# Reshaping a nanobody's CDR3 against a MerR family regulator

The target, from a MerR family transcriptional regulator of Bacillales: MKGTITINQLARIFDISHHQIRYYEEKGLLFPSYVDKNKYRKYALKEIYQLAQILMLRNLNISINQIKDI

The starting nanobody: DVQLVESGGGLVNPGGSLRLSCAASGRTISTLAMGWFRQAPGKEREFVVAISSGGKTKDAVSLEGRFTISRDNAKNTVYLQINSLRPEDTAVYYCASAKTPLDEVIRFDEDFDYWGQGTLVTVSS

This is the structural model for those sequences.
Amino acid sequence: MKGTITINQLARIFDISHHQIRYYEEKGLLFPSYVDKNKYRKYALKEIYQLAQILMLRNLNISINQIKDI
Amino acid sequence: DVQLVESGGGLVNPGGSLRLSCAASGRTISTLAMGWFRQAPGKEREFVVAISSGGKTKDAVSLEGRFTISRDNAKNTVYLQINSLRPEDTAVYYCASAKTPLDEVIRFDEDFDYWGQGTLVTVSS
Repeated sequence: MKGTITINQLARIFDISHHQIRYYEEKGLLFPSYVDKNKYRKYALKEIYQLAQILMLRNLNISINQIKDI
Repeated sequence: DVQLVESGGGLVNPGGSLRLSCAASGRTISTLAMGWFRQAPGKEREFVVAISSGGKTKDAVSLEGRFTISRDNAKNTVYLQINSLRPEDTAVYYCASAKTPLDEVIRFDEDFDYWGQGTLVTVSS
């Protein structure tokens, strides 16, 4: 689909590993827009923005639980 | 899955230094996010210092840089170097680990998956 990227492309945008993205998913902070027929997680602009927000808040020492409350 | 065992605690004089060890078994920790916490009597457990999978470190600002984390991959061990010891540093010190590599330096109890049983450091007054 147009406008979506893979987990590895998303990781490259923020210079982090895909493990970090999966960690936020496991903690309930970030979810793919959808999972395609080949089982690849796909992320759209909304999820890119959400990850940027998560990274900013974590850098400010905001806990996972606090981010969930926002 | 991972067992963490702290050692090196004991009785020390004010102004002294001490190195604590956290030996890991069951899994290699060379790529894992790791951290040190402490709990003084009657207080909540507090963050001391941590290291990311990439080697970035972050310490609690209130500790004035007296606490340094390091990693020895050959021994599958993480260390806590404590300098300029003060009586308020008396606490049980805990090693903690995430179960995956993480690029961020994690610092909250909820961020970590595995915990050691702790080692007691007592600084005489």

The site spanned two largely helical stretches of the target, around H19 to K27 and R58 to Q66. It offered aromatic surface at Y23, positive charge at K27 and R58, and polar groups around the N61 to S63 loop. Numbering is sequential along each chain, not by an antibody scheme. Every swap lay in the binder's CDR3, and residues numbered 99 and above are always the binder's.

All structures and binding effects here, however plausible, were computed rather than measured. Each round was built on the working design, the best so far, and compared with it.

## Round 1: L102T

L102 rested against target Q20 and Y23. Swapping it for threonine weakened the predicted association. No reliable pose emerged to show why, and the starting nanobody remained the working design.

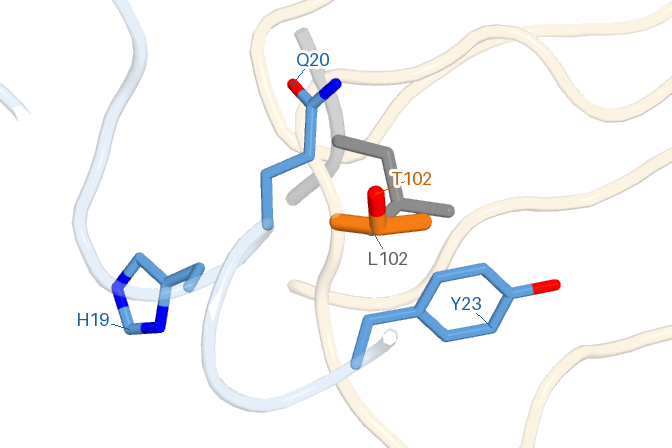
L102T beside target H19, Q20 and Y23, with the old side chain gray, the new one orange and target residues blue. Each close-up shows one of several predicted models, with close polar atoms joined by dashes; the text goes by what most predictions agree on, which may be fewer bonds.

## Round 2: E110D

E110 lay against target I64 and N65, hydrogen-bonding to both and, through its backbone, to K27. For the shorter aspartate, predicted affinity fell. The pose was too uncertain to interpret, and E110 stayed.

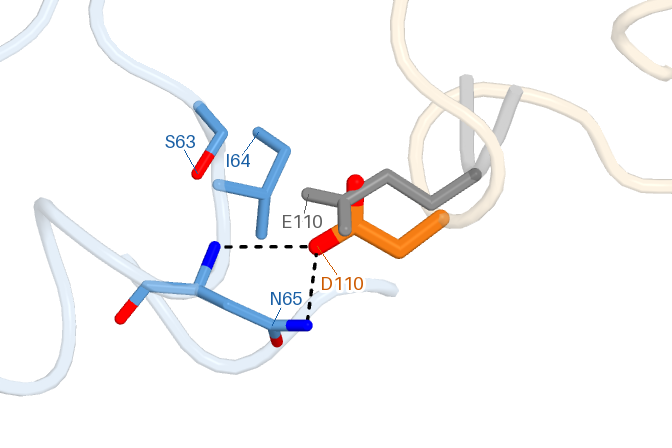
E110D beside target S63, I64 and N65.

## Round 3: F108H

F108 leaned on target N61, I62 and S63. Histidine here improved modelled binding and entered the working design. It kept contact with S63 and hydrogen-bonded to the side chain and backbone of N61. A ring able to form hydrogen bonds probably suited this polar loop better.

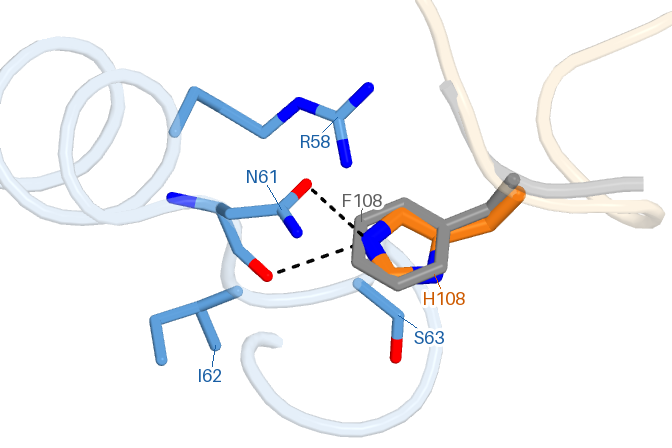
F108H beside target R58, N61, I62 and S63.

## Round 4: D111N

D111 formed a salt bridge with target R58 and a backbone hydrogen bond to Y23. The predicted outcome of asparagine was a large loss, so D111 stayed. No dependable pose was found, but asparagine is nearly aspartate's shape without its charge, which suggests the salt bridge mattered.

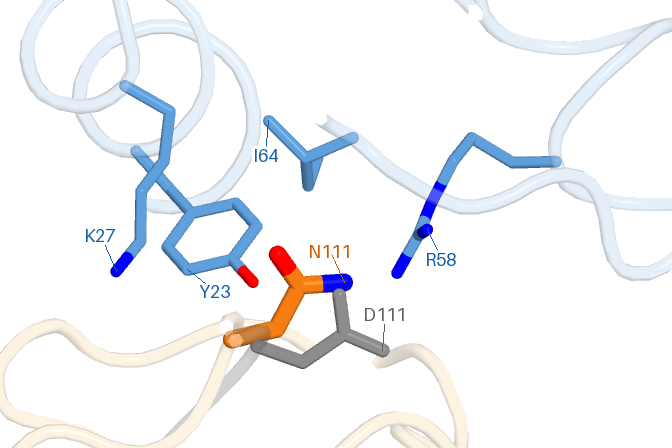
D111N laid onto the earlier design's pose, beside target Y23, K27, R58 and I64.

## Round 5: L102F + E110P

L102 touched target Q20 and Y23, while E110 hydrogen-bonded to K27 and S63 through N65. The double swap was classed as lowering predicted affinity and was dropped. In a different pose, F102 found no lasting contact and P110 only grazed Y23. Proline cannot supply glutamate's hydrogen bonds, though either swap could have been responsible.

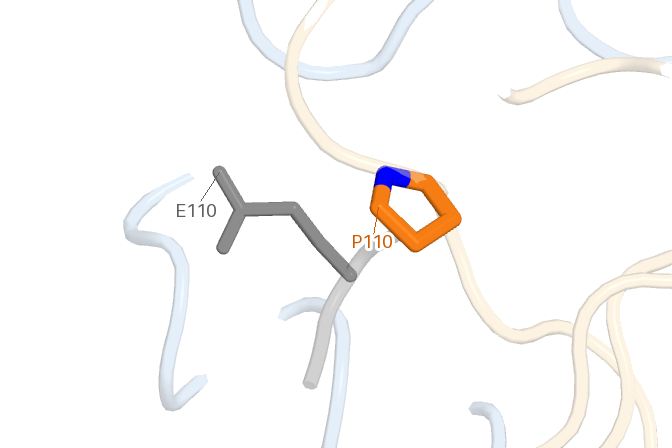
E110P, with the old binder laid onto the new pose and no target residue near enough to draw.

## Round 6: R107G

R107 lay against target N61 and hydrogen-bonded to it. Relative to the working design, glycine weakened the predicted association and was not kept. G107 hardly reached N61, although binder K58 gained a hydrogen bond there. Losing the long side chain, or loosening the loop, may explain the cost.

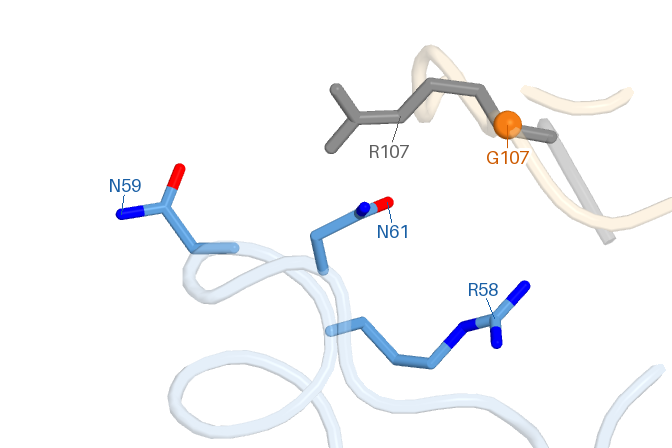
R107G beside target R58, N59 and N61.

## Round 7: T100Q + E104F

T100 only brushed target H19 and Y23, whereas E104 hydrogen-bonded to Q20 and Y24 and formed a salt bridge with R58. For this variant, predicted affinity fell sharply, and both swaps were discarded. The pose shifted, with Q100 hydrogen-bonding to target E26 and F104 resting on H19, Q20 and Y23. Losing E104's polar network was the likelier cause, though neither swap was tested alone.

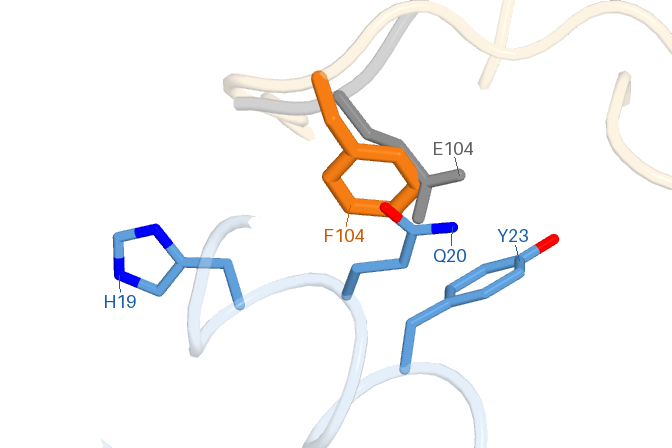
E104F beside target H19, Q20 and Y23, with the old binder laid onto the new pose.

## Round 8: F112N

F112 made only glancing contact with target K27. Asparagine in its place worsened modelled binding and was set aside. N112 had no consistent target contact, and hydrogen bonds from D103, E104 and E110 disappeared. The ring may have supported the loop's shape.

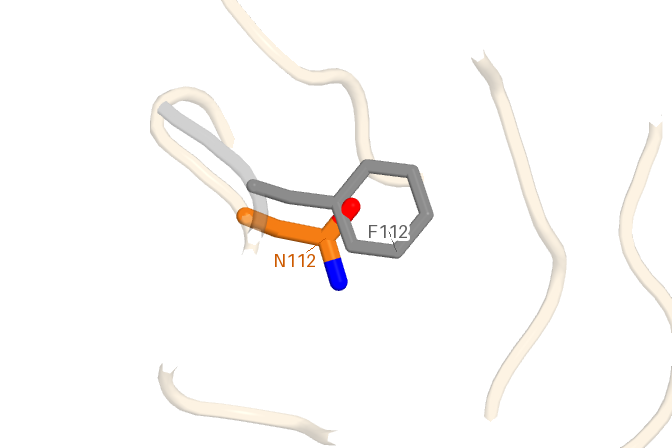
F112N, with no target residue near enough to draw.

## Round 9: F112L

Leucine next replaced the same ring at the edge of target K27. The predicted outcome was a loss, so F112 stayed. L112 made no stable target contact, and D103 lost its hold on target I16 and S17. Hydrophobicity alone apparently could not substitute for the larger, flat ring.

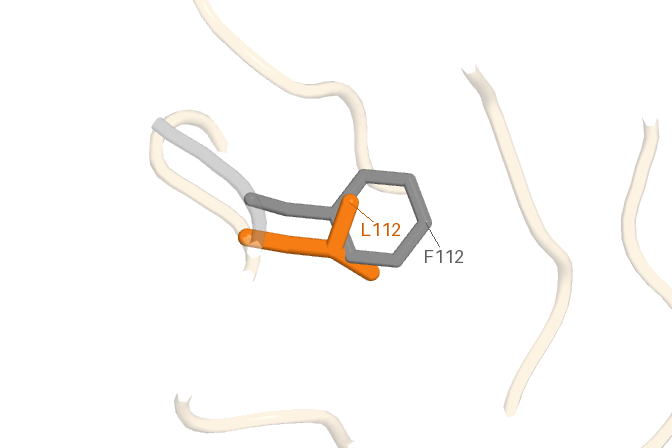
F112L, with no target residue near enough to draw.

## Round 10: L102I

L102, against target Q20 and Y23, became its isomer isoleucine. This swap was classed as strongly reducing predicted affinity and was dropped. I102 touched the same residues, but E104 lost contacts with target Q20, and D103 with I16. The local contacts did not explain so large a loss.

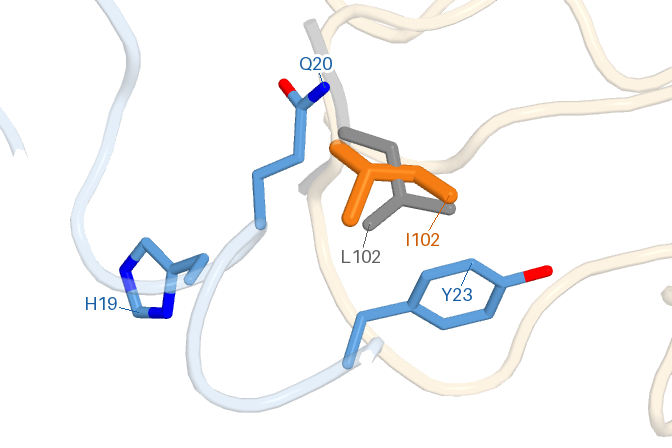
L102I beside target H19, Q20 and Y23.

## Round 11: L102R + E110D

L102 still met target Q20 and Y23, and E110 bonded to K27 and S63 through N65. Together, these swaps greatly weakened the predicted association, and neither was kept. D110 hydrogen-bonded to S63 and N65, but R102 found no regular partner. Arginine may have been a poor match for an already positive site, though its effect was not isolated.

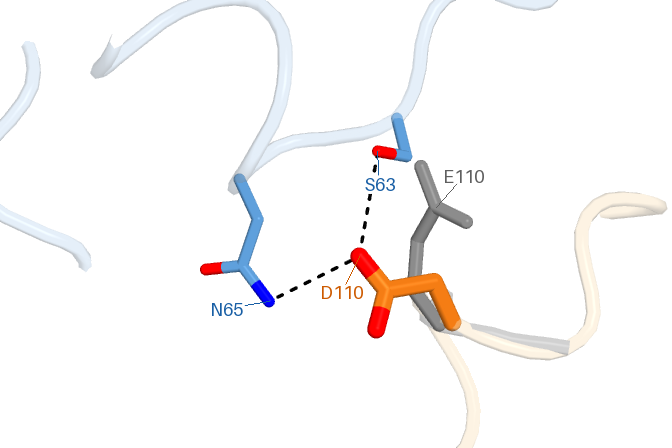
E110D beside target S63 and N65, with the old binder laid onto the new pose.

## Round 12: I106L

I106 scarcely reached target Y23 and R58. For the leucine variant, predicted affinity rose, and L106 joined H108 in the working design. It settled against Y23, while R107 gained a hydrogen bond to the backbone of target N59. Branching farther from the backbone probably let leucine reach the tyrosine ring more fully.

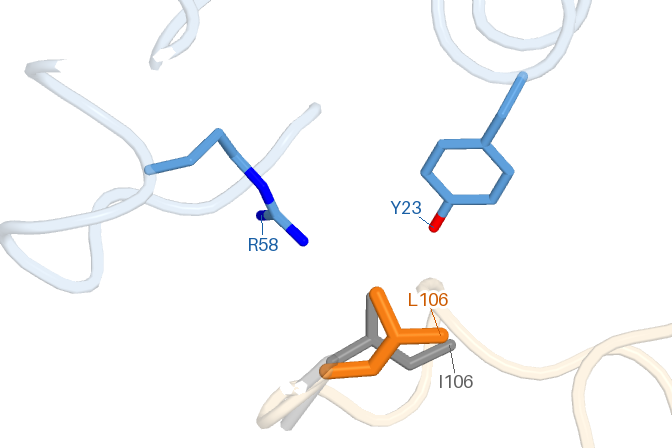
I106L beside target Y23 and R58.

## Round 13: E110D

In the updated working design, E110 made just a backbone hydrogen bond to target K27. Aspartate worsened modelled binding and was not adopted. D110 kept that bond and added bonds to N65, but L106 left Y23, R107 lost its bond to N59, and E104 lost its backbone bond to Q20. The local gain seemed to strain the rest of the loop.

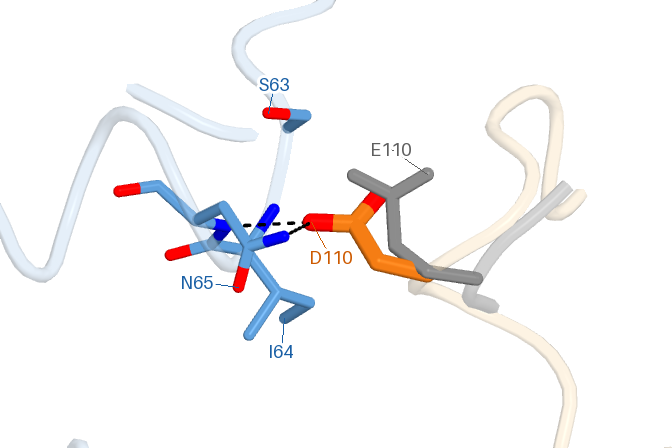
E110D beside target S63, I64 and N65.

## Round 14: E104S + E110A

E104 engaged target Q20, Y24 and R58, and E110's backbone bonded to K27. The predicted outcome of removing both acids was a large loss, leaving the working design unchanged. No trustworthy pose emerged. Lost attraction to this positive site was a plausible cause, but the two swaps could not be separated.

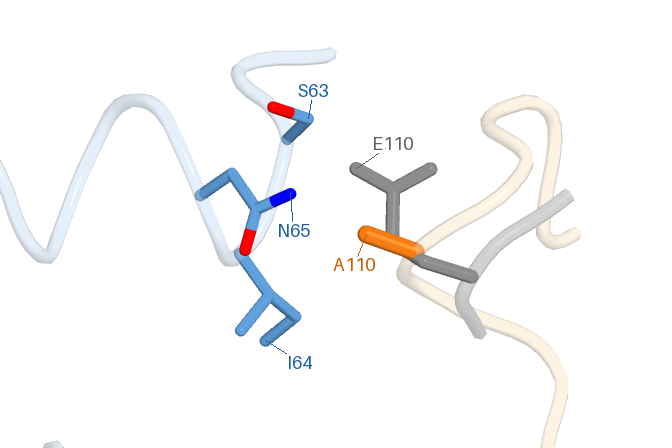
E110A beside target S63, I64 and N65.

## Round 15: L106E + D111G

L106 rested on target Y23, and D111 paired with R58. The combination was classed as sharply lowering predicted affinity and was discarded. E106 hydrogen-bonded to Y23 and formed its own salt bridge with R58, while G111 kept the backbone bond to Y23. Relocating the acid apparently could not offset the lost leucine packing, the lost aspartate, or both.

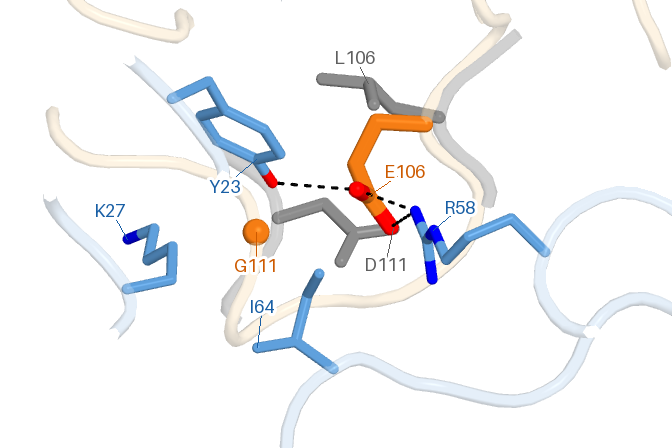
L106E + D111G beside target Y23, K27, R58 and I64.

## Round 16: L102T + E110D

L102 touched target Q20 and Y23, and E110's backbone bonded to K27. The pair strengthened the predicted association and was carried forward. T102 lay against Y23, D110 hydrogen-bonded to S63 and N65, and K99 and T100 gained contacts with target E26 and Y23, respectively. Backbone bonds to Q20 were lost.

Each swap had been unfavorable alone, E110D on this very background, although L102T was tried only on the starting design. Threonine may have let the loop settle in a way that accommodated the shorter acid.

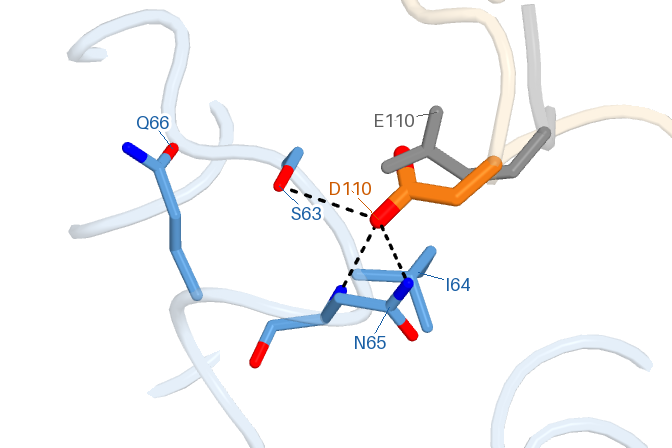
E110D beside target S63, I64, N65 and Q66.

## The resulting design

The best design overall carried L102T + I106L + F108H + E110D: DVQLVESGGGLVNPGGSLRLSCAASGRTISTLAMGWFRQAPGKEREFVVAISSGGKTKDAVSLEGRFTISRDNAKNTVYLQINSLRPEDTAVYYCASAKTPTDEVLRHDDDFDYWGQGTLVTVSS

It was predicted to bind far better than the starting nanobody, with moderate confidence in the modelled interface.

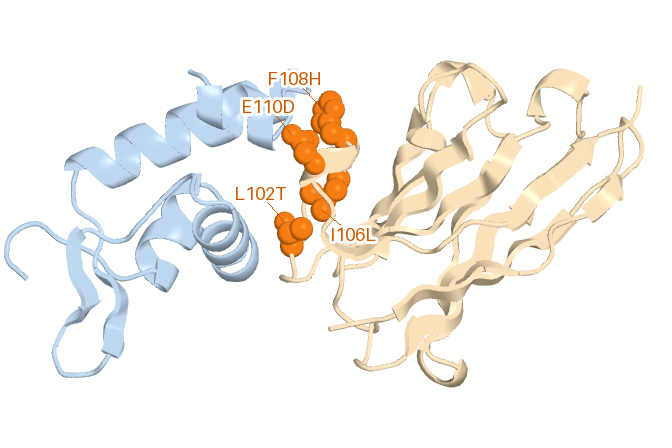
The whole final complex, with the target pale blue, the binder pale orange and side chains that differ from the start as orange spheres.

## What this target wants from a binder

The predictions favored acids at binder positions 104 and 111, both pairing with target R58, with E104 also hydrogen-bonding to Y24. Target Y23 gathered packing from T100, T102 and L106, with leucine preferred to isoleucine at 106. The polar stretch from target N61 to N65 favored hydrogen-bonding partners: R107, H108 and, when accompanied by T102, D110. At the edge, K99 and D113 paired with target E26 and K27, though neither binder position was varied.

The predictions argued against removing the acids facing R58, stripping the side chain from 107, or replacing F112 with something smaller, despite its faint target contact. Isoleucine at 102 was strongly disfavored, and bulky residues there fared poorly in the pairs tried. Positions 102 and 110 were best judged together, since swaps unfavorable alone improved predicted binding in combination.